# Swapping side chains on a minibinder for a SnoaL-like protein

The target was a SnoaL-like domain-containing protein from a Cellvibrionales bacterium.

Target sequence: METSHNELFISHMRDKEHISEMVFQYATALDYRQWELLVPLFKPNVQYSYGGYVKGSGCDDLIAMIRSNLDGCGPSQHLFSNLRISIGGQADNDHASCRFYGRVMHAGVEQESHLLFDFWGEYYCQLVRNKTASPHHWLISDITQTGFHATGEMKILKGK

Starting binder: LPKFNADDIIEFLFSIVEKEAEKDDDDDKESKPIKIQKKLSEALFDIIEELEEELKKSDDDDDDNDDGDELKELIKELELIYAQLNAV

Here is the predicted structure of the unmutated complex.
């Protein structure tokens, strides 16, 4: 029984570590424009809602949406923090949730490289265990983003 | 000029943009939600620019009334929605 409790605690911490790395891989994929790094993070039928206005389903559709928003601007930096990870509930360790803050800097291209647009938001993910891959592998089944504040030059997000 | 709040403006733009997206059937590579998002973002950008120009006219006199403050708040609300349409 004590060995079982210690094993559950360690397993729980490994799940949290894995989910944290998924969040940071999302940021890396976006900021380095390495779209292939997004594919292993999501269920094929992932549901998404950004700001309540940009909604859809499907991993390919989500990646296309993300790409269409970033292809036109210069450098970006997604800084994620304040991660709150909850594994399962009393009866179900195959579901998890993660909530985190995001601050995203966007810079313009070329002659607009001195212009910035900053966004503060929150991201909410629902995750499911990918039992057939490995014991601690997770996939995002639902991602929701909400905006809290923004400032700067809107035209750099237009993709000129 | 600020007869509308941000929600009214967005609802109006959605109605126009949905009709425009249905007419634009030639682009099969983009999903309808992405087409709507792009068209809404473009329309919202243009409206914000127009409102910013109106704000400049309001700042050219010694008028201390709250019309300029209401317009500033409307612009601020619309800019956050613009960010929500485009930030990922």
């Amino acid at each position: 029984m004590e060995t079982s409790h210690n094993e559950l605690f360690i397993s729980h911490m490994r799940d949290k570590e894995h989910i944290s790395e998924m969040v940071f891989q999302y940021a890396t994929a976006l900021d380095y424009r390495q779209w292939e790094l997004l594919v292993p993070l999501f269920k094929p039928n992932v549901q998404y809602s950004y700001g309540g206005y940009v909604k859809g389903s499907g991993c390919d559709d989500l990646i296309a949406m993300i790409r269409s928003n970033l292809d036109g601007c210069g450098p970006s930096q997604h800084l994620f923090s304040n991660l709150r990870i909850s594994i399962g509930g009393q009866a179900d360790n195959d579901h998890a949730s993660c909530r985190f803050y995001g601050r995203v800097m966007h810079a313009g291209v070329e002659q607009e490289s001195h212009l910035l647009f900053d966004f503060w938001g929150e991201y909410y993910c629902q995750l499911v265990r990918n039992k057939t891959a490995s014991p601690h592998h997770w996939l995002i089944s639902d991602i929701t983003q909400t905006g809290f504040h923004a400032t700067g030059e809107m035209k750099i997000l237009k993709g000129k | 000029l600020p007869k509308f709040n941000a929600d009214d403006i967005i609802e109006f733009l959605f109605s126009i943009v949905e009709k425009e997206a249905e007419k634009d059937d030639d682009d099969d590579k983009e999903s309808k939600p992405i087409k709507i998002q792009k068209k809404l973002s473009e329309a919202l950008f243009d409206i914000i620019e127009e409102l910013e120009e109106e704000l400049k006219k309001s700042d050219d006199d010694d008028d201390d009334n709250d019309d300029g403050d209401e317009l500033k708040e409307l612009i601020k609300e619309l800019e956050l929605i613009y960010a929500q349409l485009n930030a990922v």

The structures and the effect of every swap were predicted by computer, not measured.

## Candidate 1: F14L, Q37H, L85I

With F14L, Q37H and L85I, the binder was predicted to bind about as tightly as the baseline, the starting design. In its second helix, His37 still touched target Val54 but lost glutamine's hydrogen bond to target Asn69. Ile85, in the third helix, shifted from target Tyr53 to Val54, while Leu14, in the first, picked up Tyr53. Gains and losses may have cancelled, and the baseline stayed.

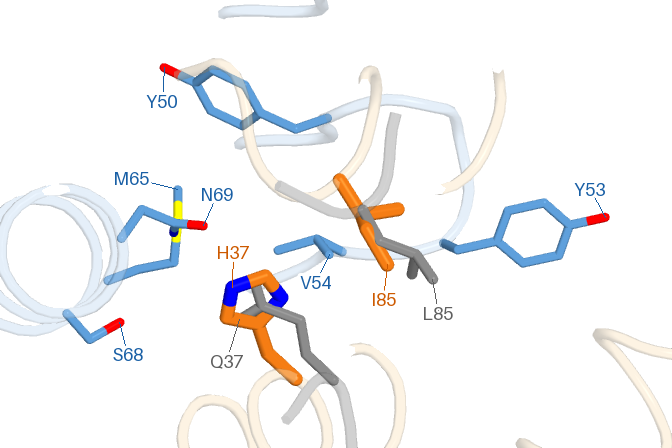
Q37H and L85I near target Tyr53, Val54 and Asn69, with old side chains gray, new ones orange and target residues blue. Dashes in these pictures mark polar contacts in a single prediction; a bond that most other predictions lack is treated as absent in the text.

## Candidate 2: S31A, Y82F

Checked in silico, S31A with Y82F looked like a wash. Each swap removed a hydroxyl and a hydrogen bond: binder loop residue 31 let go of target Asp61, and third-helix residue 82 of the target's Met154 backbone. Phe82 still lay against target Met154 and Leu157, suggesting that the ring mattered more than its polar tip.

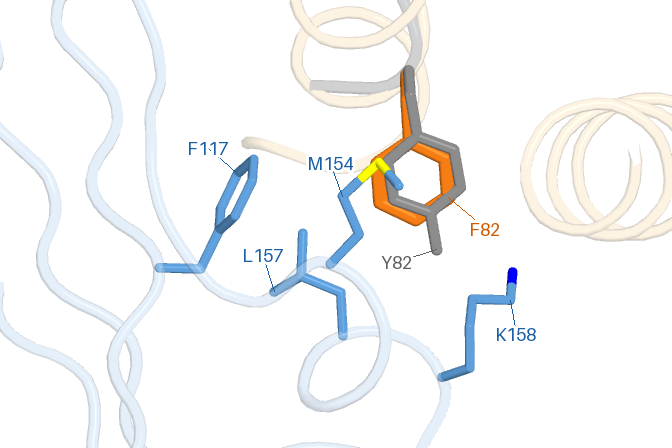
Y82F beside target Phe117, Met154 and Leu157.

## Candidate 3: E79D, A83H

The E79D, A83H variant was predicted to lose affinity. In the binder's third helix, the shorter Asp79 only grazed target Met154, which glutamate had rested against. His83 kept alanine's contact with target Phe117 but traded Phe119 for Ala150. Either lost reach or a bulky, polar ring beside those phenylalanines could have been responsible.

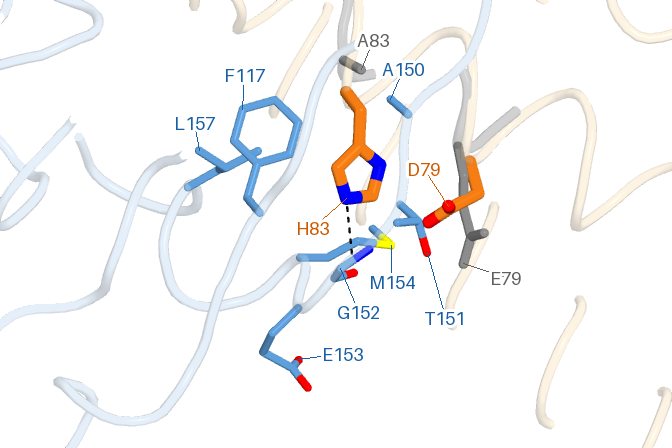
E79D and A83H near target Phe117, Ala150 and Met154.

## Candidate 4: P33E, L80A

When P33E and L80A went in, computed affinity fell. Second-helix position 33 only brushed target Lys55 either way. Third-helix Leu80, however, had covered the target strand at Phe148 and His149, where alanine made no steady contact. Binder Gln84 also slipped off target Gly147. The missing hydrophobic bulk seemed the likelier cause.

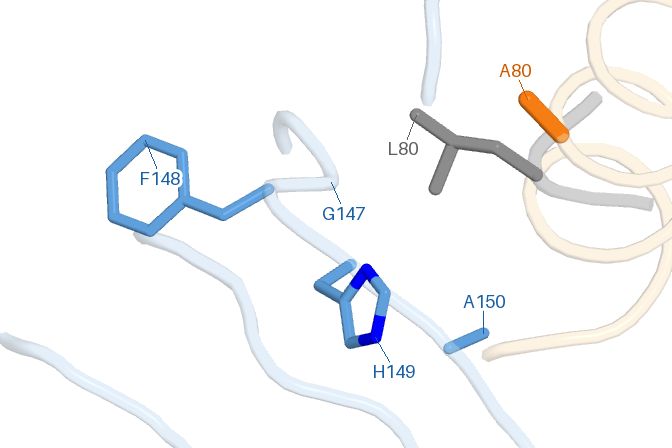
L80A opposite target Gly147, Phe148 and His149.

## Candidate 5: F14W, I34H, Q84S

In silico, the F14W, I34H, Q84S variant's affinity was on par with the baseline. Binder Trp14 just reached target Tyr53, and second-helix His34 moved from target Ala64 and Met65 to Ser68. Third-helix Ser84 left target Gly51 but met Phe119 and hydrogen-bonded with Gln145 and the Gly147 backbone. The binder's tail lost hydrogen bonds to target Gln145 and Tyr123, perhaps offsetting those gains.

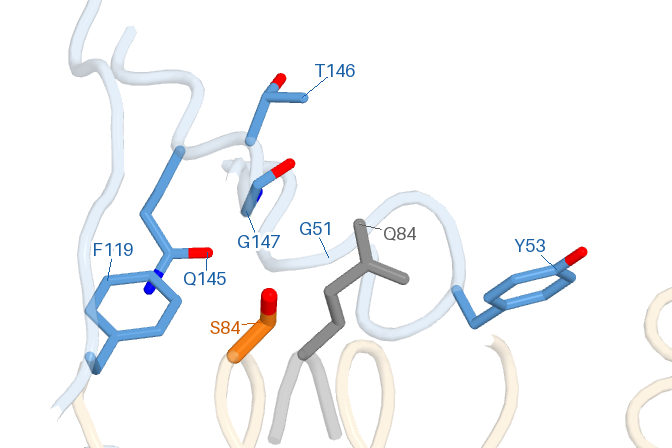
Q84S among target Gly51, Phe119, Gln145 and Gly147.

## Candidate 6: F45E, I48Y

With F45E and I48Y in place, the target was predicted to be engaged far worse than by the baseline. In the binder's second helix, Phe45 had lain across target Met154, Lys155 and Lys158, with Ile48 also against Met154. The variant could not be placed reliably, so its contacts were unknown. Disrupting a hydrophobic patch from two positions was a plausible cause.

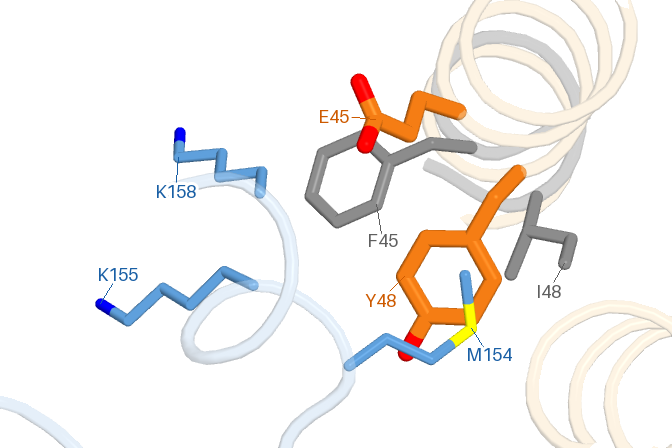
F45E and I48Y with target Met154, Lys155 and Lys158.

## Candidate 7: F45E, Y82H

With F45E and Y82H, the binder appeared to bind less tightly in the prediction. Its Glu45 formed a salt bridge with target Lys158 but gave up phenylalanine's packing. His82 kept target Met154 while losing Leu157 and the hydrogen bond, and binder Ile48 and Glu79 both left Met154. An exposed charge pair was probably poor compensation for so much nonpolar contact.

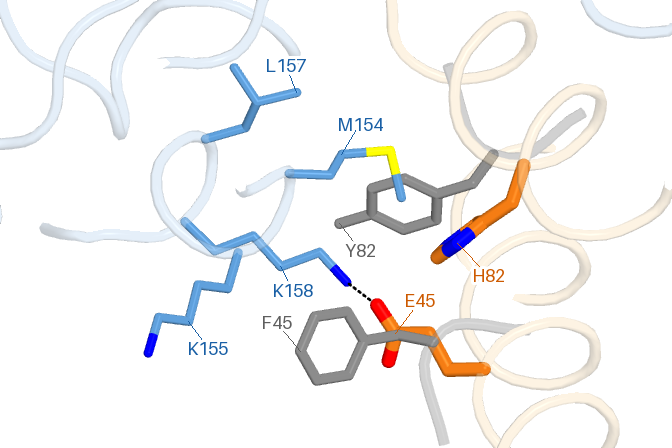
F45E and Y82H around target Met154, Leu157 and Lys158.

## Candidate 8: Q37K, A87S

Checked in silico, Q37K with A87S looked like an upgrade. Binder Lys37 kept the hydrogen bond to target Asn69 but left Val54. Ser87, in the binder's tail loop, retained alanine's contact with target Phe119 and backbone hydrogen bond to Gln145, and binder Ile34 added target Ser68. These small changes did not clearly explain the gain. Both swaps joined the baseline.

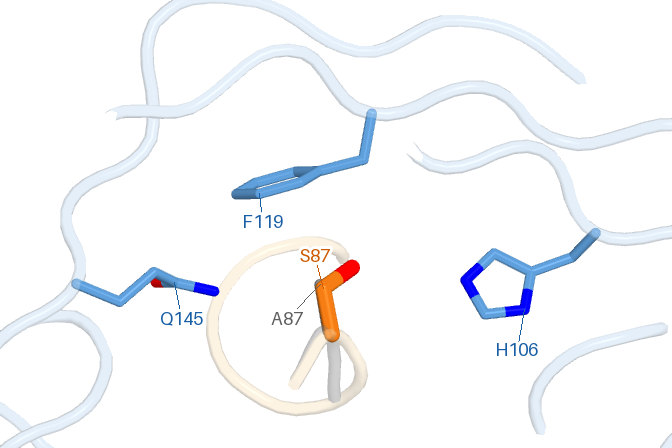
A87S near target His106, Phe119 and Gln145.

## Candidate 9: L85M, S87N, V88T

The L85M, S87N, V88T variant was expected to keep the new baseline's affinity. Binder Met85 moved from target Tyr53 to Val54, its backbone bonding to Asn69, and Asn87 added a hydrogen bond to target His106. At the binder's last position, the more polar threonine still touched target Tyr50, Met65 and Ile66 but lost valine's contacts with Leu30, Asn69, Leu70 and Tyr123. The new bonds may have covered the looser fit.

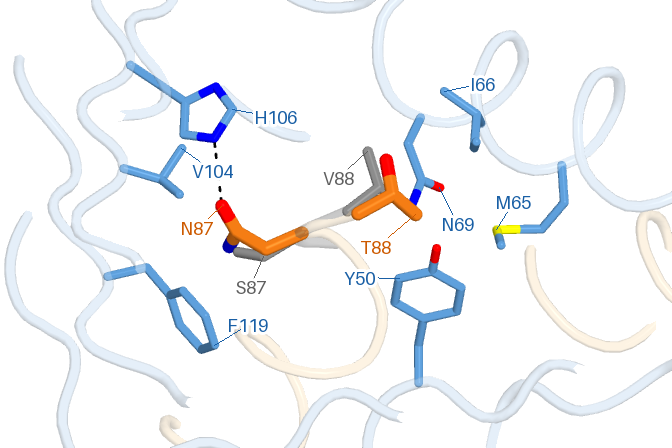
S87N and V88T near target Tyr50, Met65, Ile66 and His106.

## Candidate 10: S31R, Y82H

When S31R and Y82H were introduced, predicted affinity fell. Binder Ser31 had hardly reached target Asp61, whereas arginine formed a salt bridge with it and touched Asp60 and Ala64. His82 again lost target Leu157 and the hydrogen bond to Met154. Since Phe82 had managed without that bond, the smaller, more polar ring was the likelier problem.

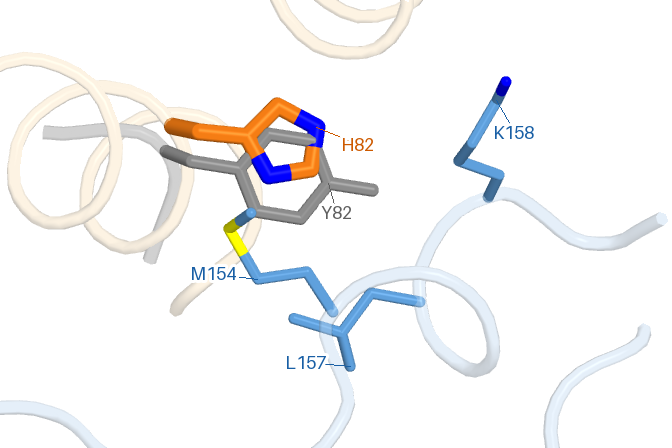
Y82H beside target Met154, Leu157 and Lys158.

## Candidate 11: L80W, Q84Y, N86L

In silico, the L80W, Q84Y, N86L variant's affinity declined sharply. Along the third helix, Trp80 kept target Phe148 and His149 but lost Gly147, and Tyr84 traded target Gly51 for Phe119. Leu86 stayed against target Leu157 and gained a backbone hydrogen bond to Asn69. Farther off, binder Ile10 left target Tyr53 and binder Phe45 left Met154, hinting that the large rings had nudged the binder out of position.

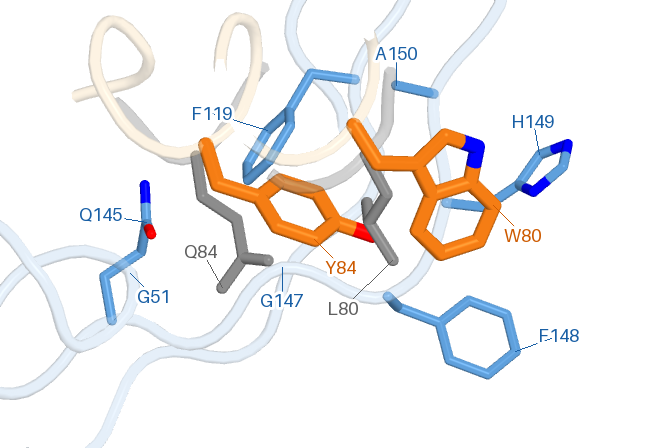
L80W and Q84Y near target Phe119, Gly147, Phe148 and His149.

## Candidate 12: I10F, F14L

With I10F and F14L in place, the target was engaged about as well as by the baseline in the model. In the first helix, Phe10 only grazed target Tyr53, which isoleucine had pressed against, and Leu14 lost phenylalanine's faint touch. Binder Leu40 met Tyr53 instead, perhaps making these positions dispensable.

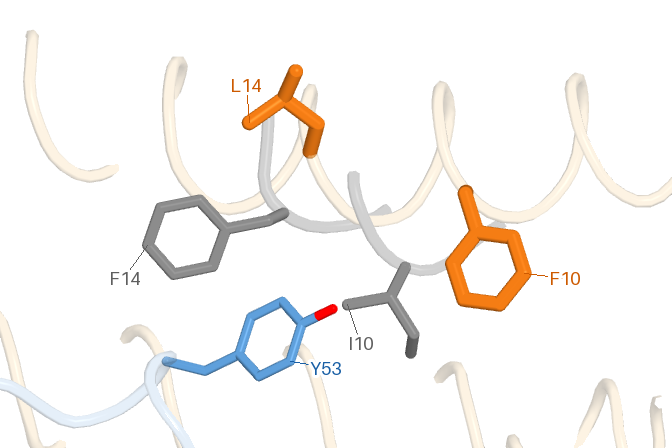
I10F and F14L near target Tyr53.

## Candidate 13: Y82W, L85I

With Y82W and L85I, the binder was predicted to bind just as tightly. Its Trp82 lost the hydrogen bond but kept target Met154 and Leu157 and added Phe117, consistent with a site that suited hydrophobic side chains. Ile85 again moved from target Tyr53 to Val54, and binder Asn86 left Leu157. The baseline stood.

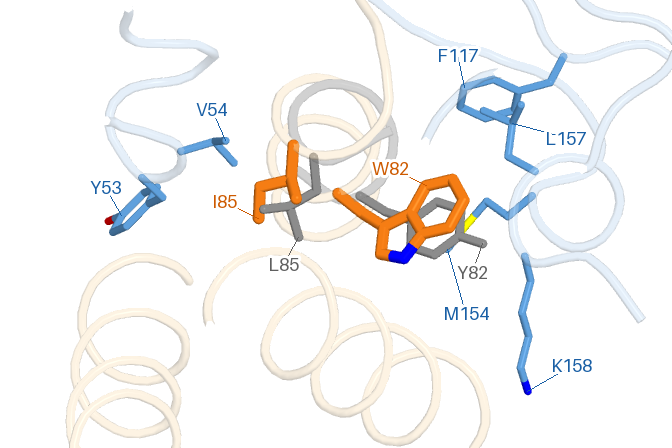
Y82W and L85I with target Tyr53, Val54, Phe117, Met154 and Leu157.

## Candidate 14: F45D, L80I

Checked in silico, F45D with L80I looked like a downgrade. Binder Ile80 preserved leucine's contacts with target Gly147, Phe148 and His149. Asp45, like glutamate before it, exchanged broad packing for a salt bridge to target Lys158, and binder Tyr82 lost its hydrogen bond. Position 45 was the stronger suspect, although neither swap was tried alone.

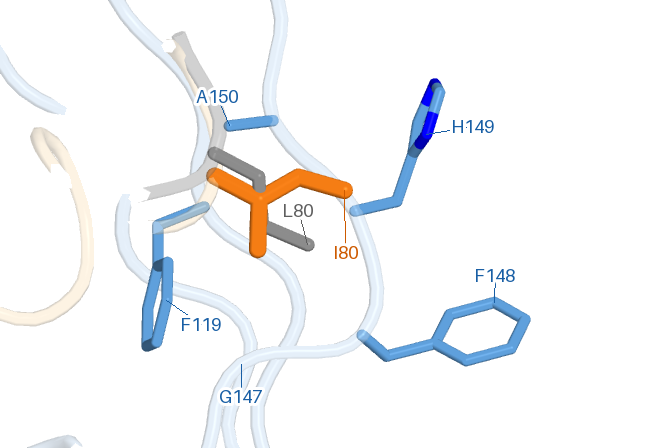
L80I against target Gly147, Phe148 and His149.

## Candidate 15: I34M, L80Y

The I34M, L80Y variant was predicted to lose a great deal of affinity. Binder Met34 kept target Met65 but lost Ala64 and Ser68. Tyr80 hydrogen-bonded to the target's Gly147 backbone yet left Phe148 and His149, while binder Tyr82 lost target Leu157 and its bond to Met154. As with tryptophan, a large ring at 80 may have unseated the helix.

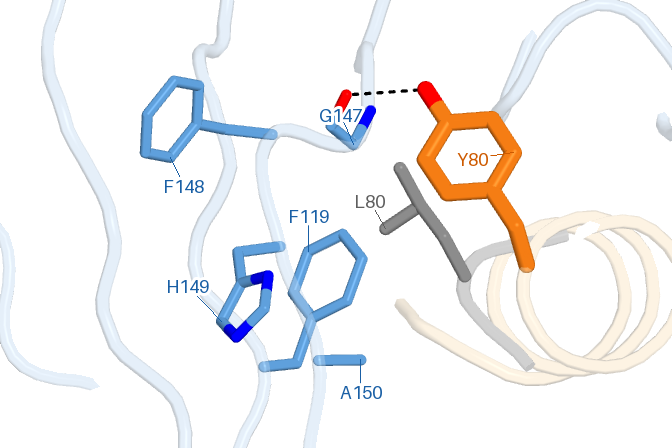
L80Y near target Gly147, Phe148 and His149.

## Candidate 16: I10Y, F14W, Q84K

When I10Y, F14W and Q84K went in, computed affinity held steady. Binder Tyr10 left target Tyr53, and Trp14 took over. Lys84 kept glutamine's contacts with target Gly51 and Gly147 and added Phe119, Thr146 and a backbone hydrogen bond to Gln145. A flexible chain seemed to fit here, though the extra contacts brought no net gain.

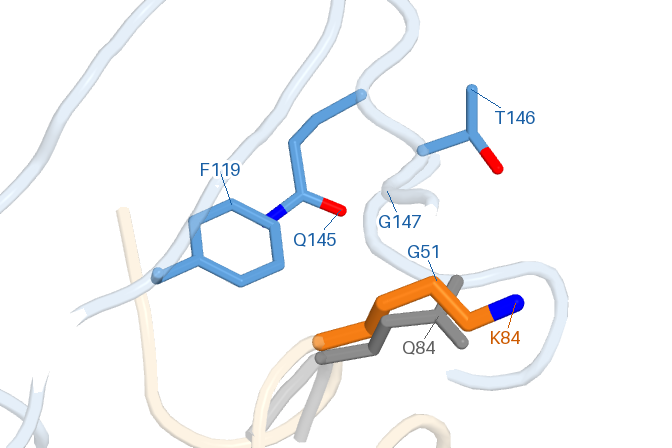
Q84K among target Gly51, Phe119, Gln145, Thr146 and Gly147.

## Candidate 17: F45W, Y82I

In silico, the F45W, Y82I variant's affinity was level with the baseline. Binder Trp45 covered target Met154, Lys155 and Lys158 as phenylalanine had, probably because a ring can lie along lysine's nonpolar stem. Ile82 lost target Met154 but held Leu157, the reverse of histidine. That pointed to Leu157 as the more valuable partner for position 82.

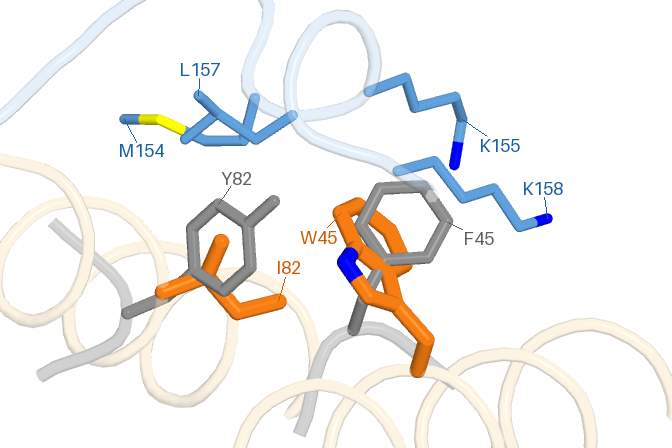
F45W and Y82I around target Met154, Lys155, Leu157 and Lys158.

## Candidate 18: K37N, A83G, Q84E

With K37N, A83G and Q84E in place, the target was predicted to be engaged better than by the baseline. Binder Asn37 kept the hydrogen bond to target Asn69 and added contacts with Val54 and Met65. Gly83 largely withdrew from target Phe117 and Phe119, while binder Tyr82 reached Phe117. Glu84 kept target Gly51 and Gly147, gained Phe119 and Thr146, and hydrogen-bonded through its backbone to Gln145 and through its side chain to the Gly147 backbone.

Losing the methyl at 83 may have let the helix settle closer, but no swap could be credited alone. All three were kept.

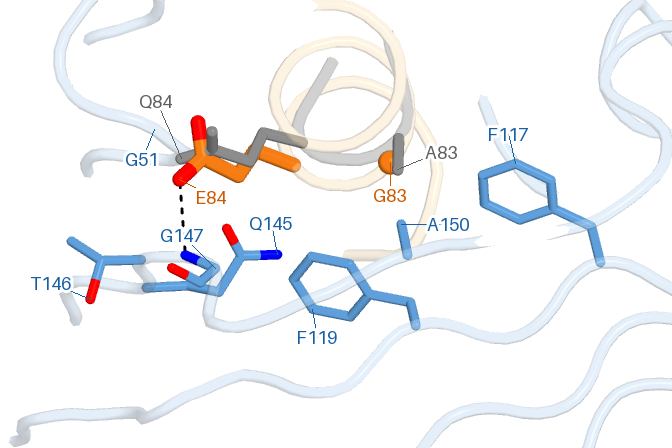
A83G and Q84E near target Phe117, Phe119, Gln145, Thr146 and Gly147.

## The final design

Candidate 18 was the best overall, carrying Q37N, A83G, Q84E and A87S. It had a confidently modelled interface and was predicted to bind far better than the starting design.

Final binder: LPKFNADDIIEFLFSIVEKEAEKDDDDDKESKPIKINKKLSEALFDIIEELEEELKKSDDDDDDNDDGDELKELIKELELIYGELNSV

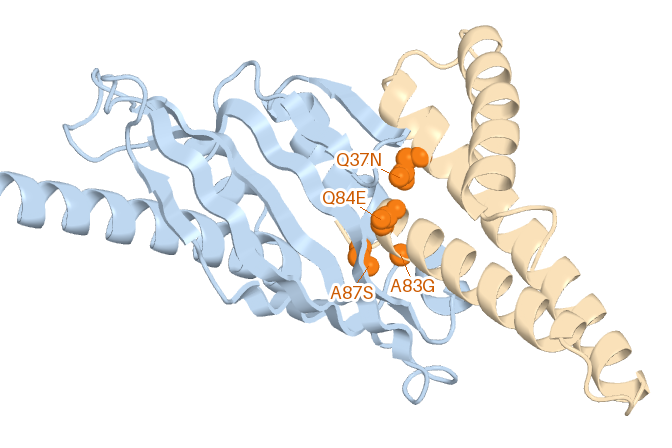
The final complex, with the target pale blue, the binder pale orange and side chains that differ from the start as orange spheres.

## What this target wants

Because swaps always came in groups, these preferences are inferences. The predictions favored hydrophobic cover for the target's Met154 to Lys158 stretch: an aromatic ring at binder position 45, supported by Ile48, and a side chain at 82 that reached target Leu157 (tyrosine, phenylalanine, tryptophan or isoleucine). They also favored leucine at binder 80, against target Gly147 to His149.

Elsewhere, the favored combination was binder Asn37 bonding to target Asn69, a small residue at 83, Glu84 along target Gln145 to Gly147, and Ser87 beside target Phe119 and His106. Binder Val88 sat among target Tyr50, Ile66 and Leu70, though threonine was tolerated. Binder positions 10, 14 and 85 were forgiving.

The predictions argued against acids at binder 45, histidine at 82, alanine or large rings at 80, and Asp79 paired with His83. New salt bridges never made up for lost hydrophobic packing.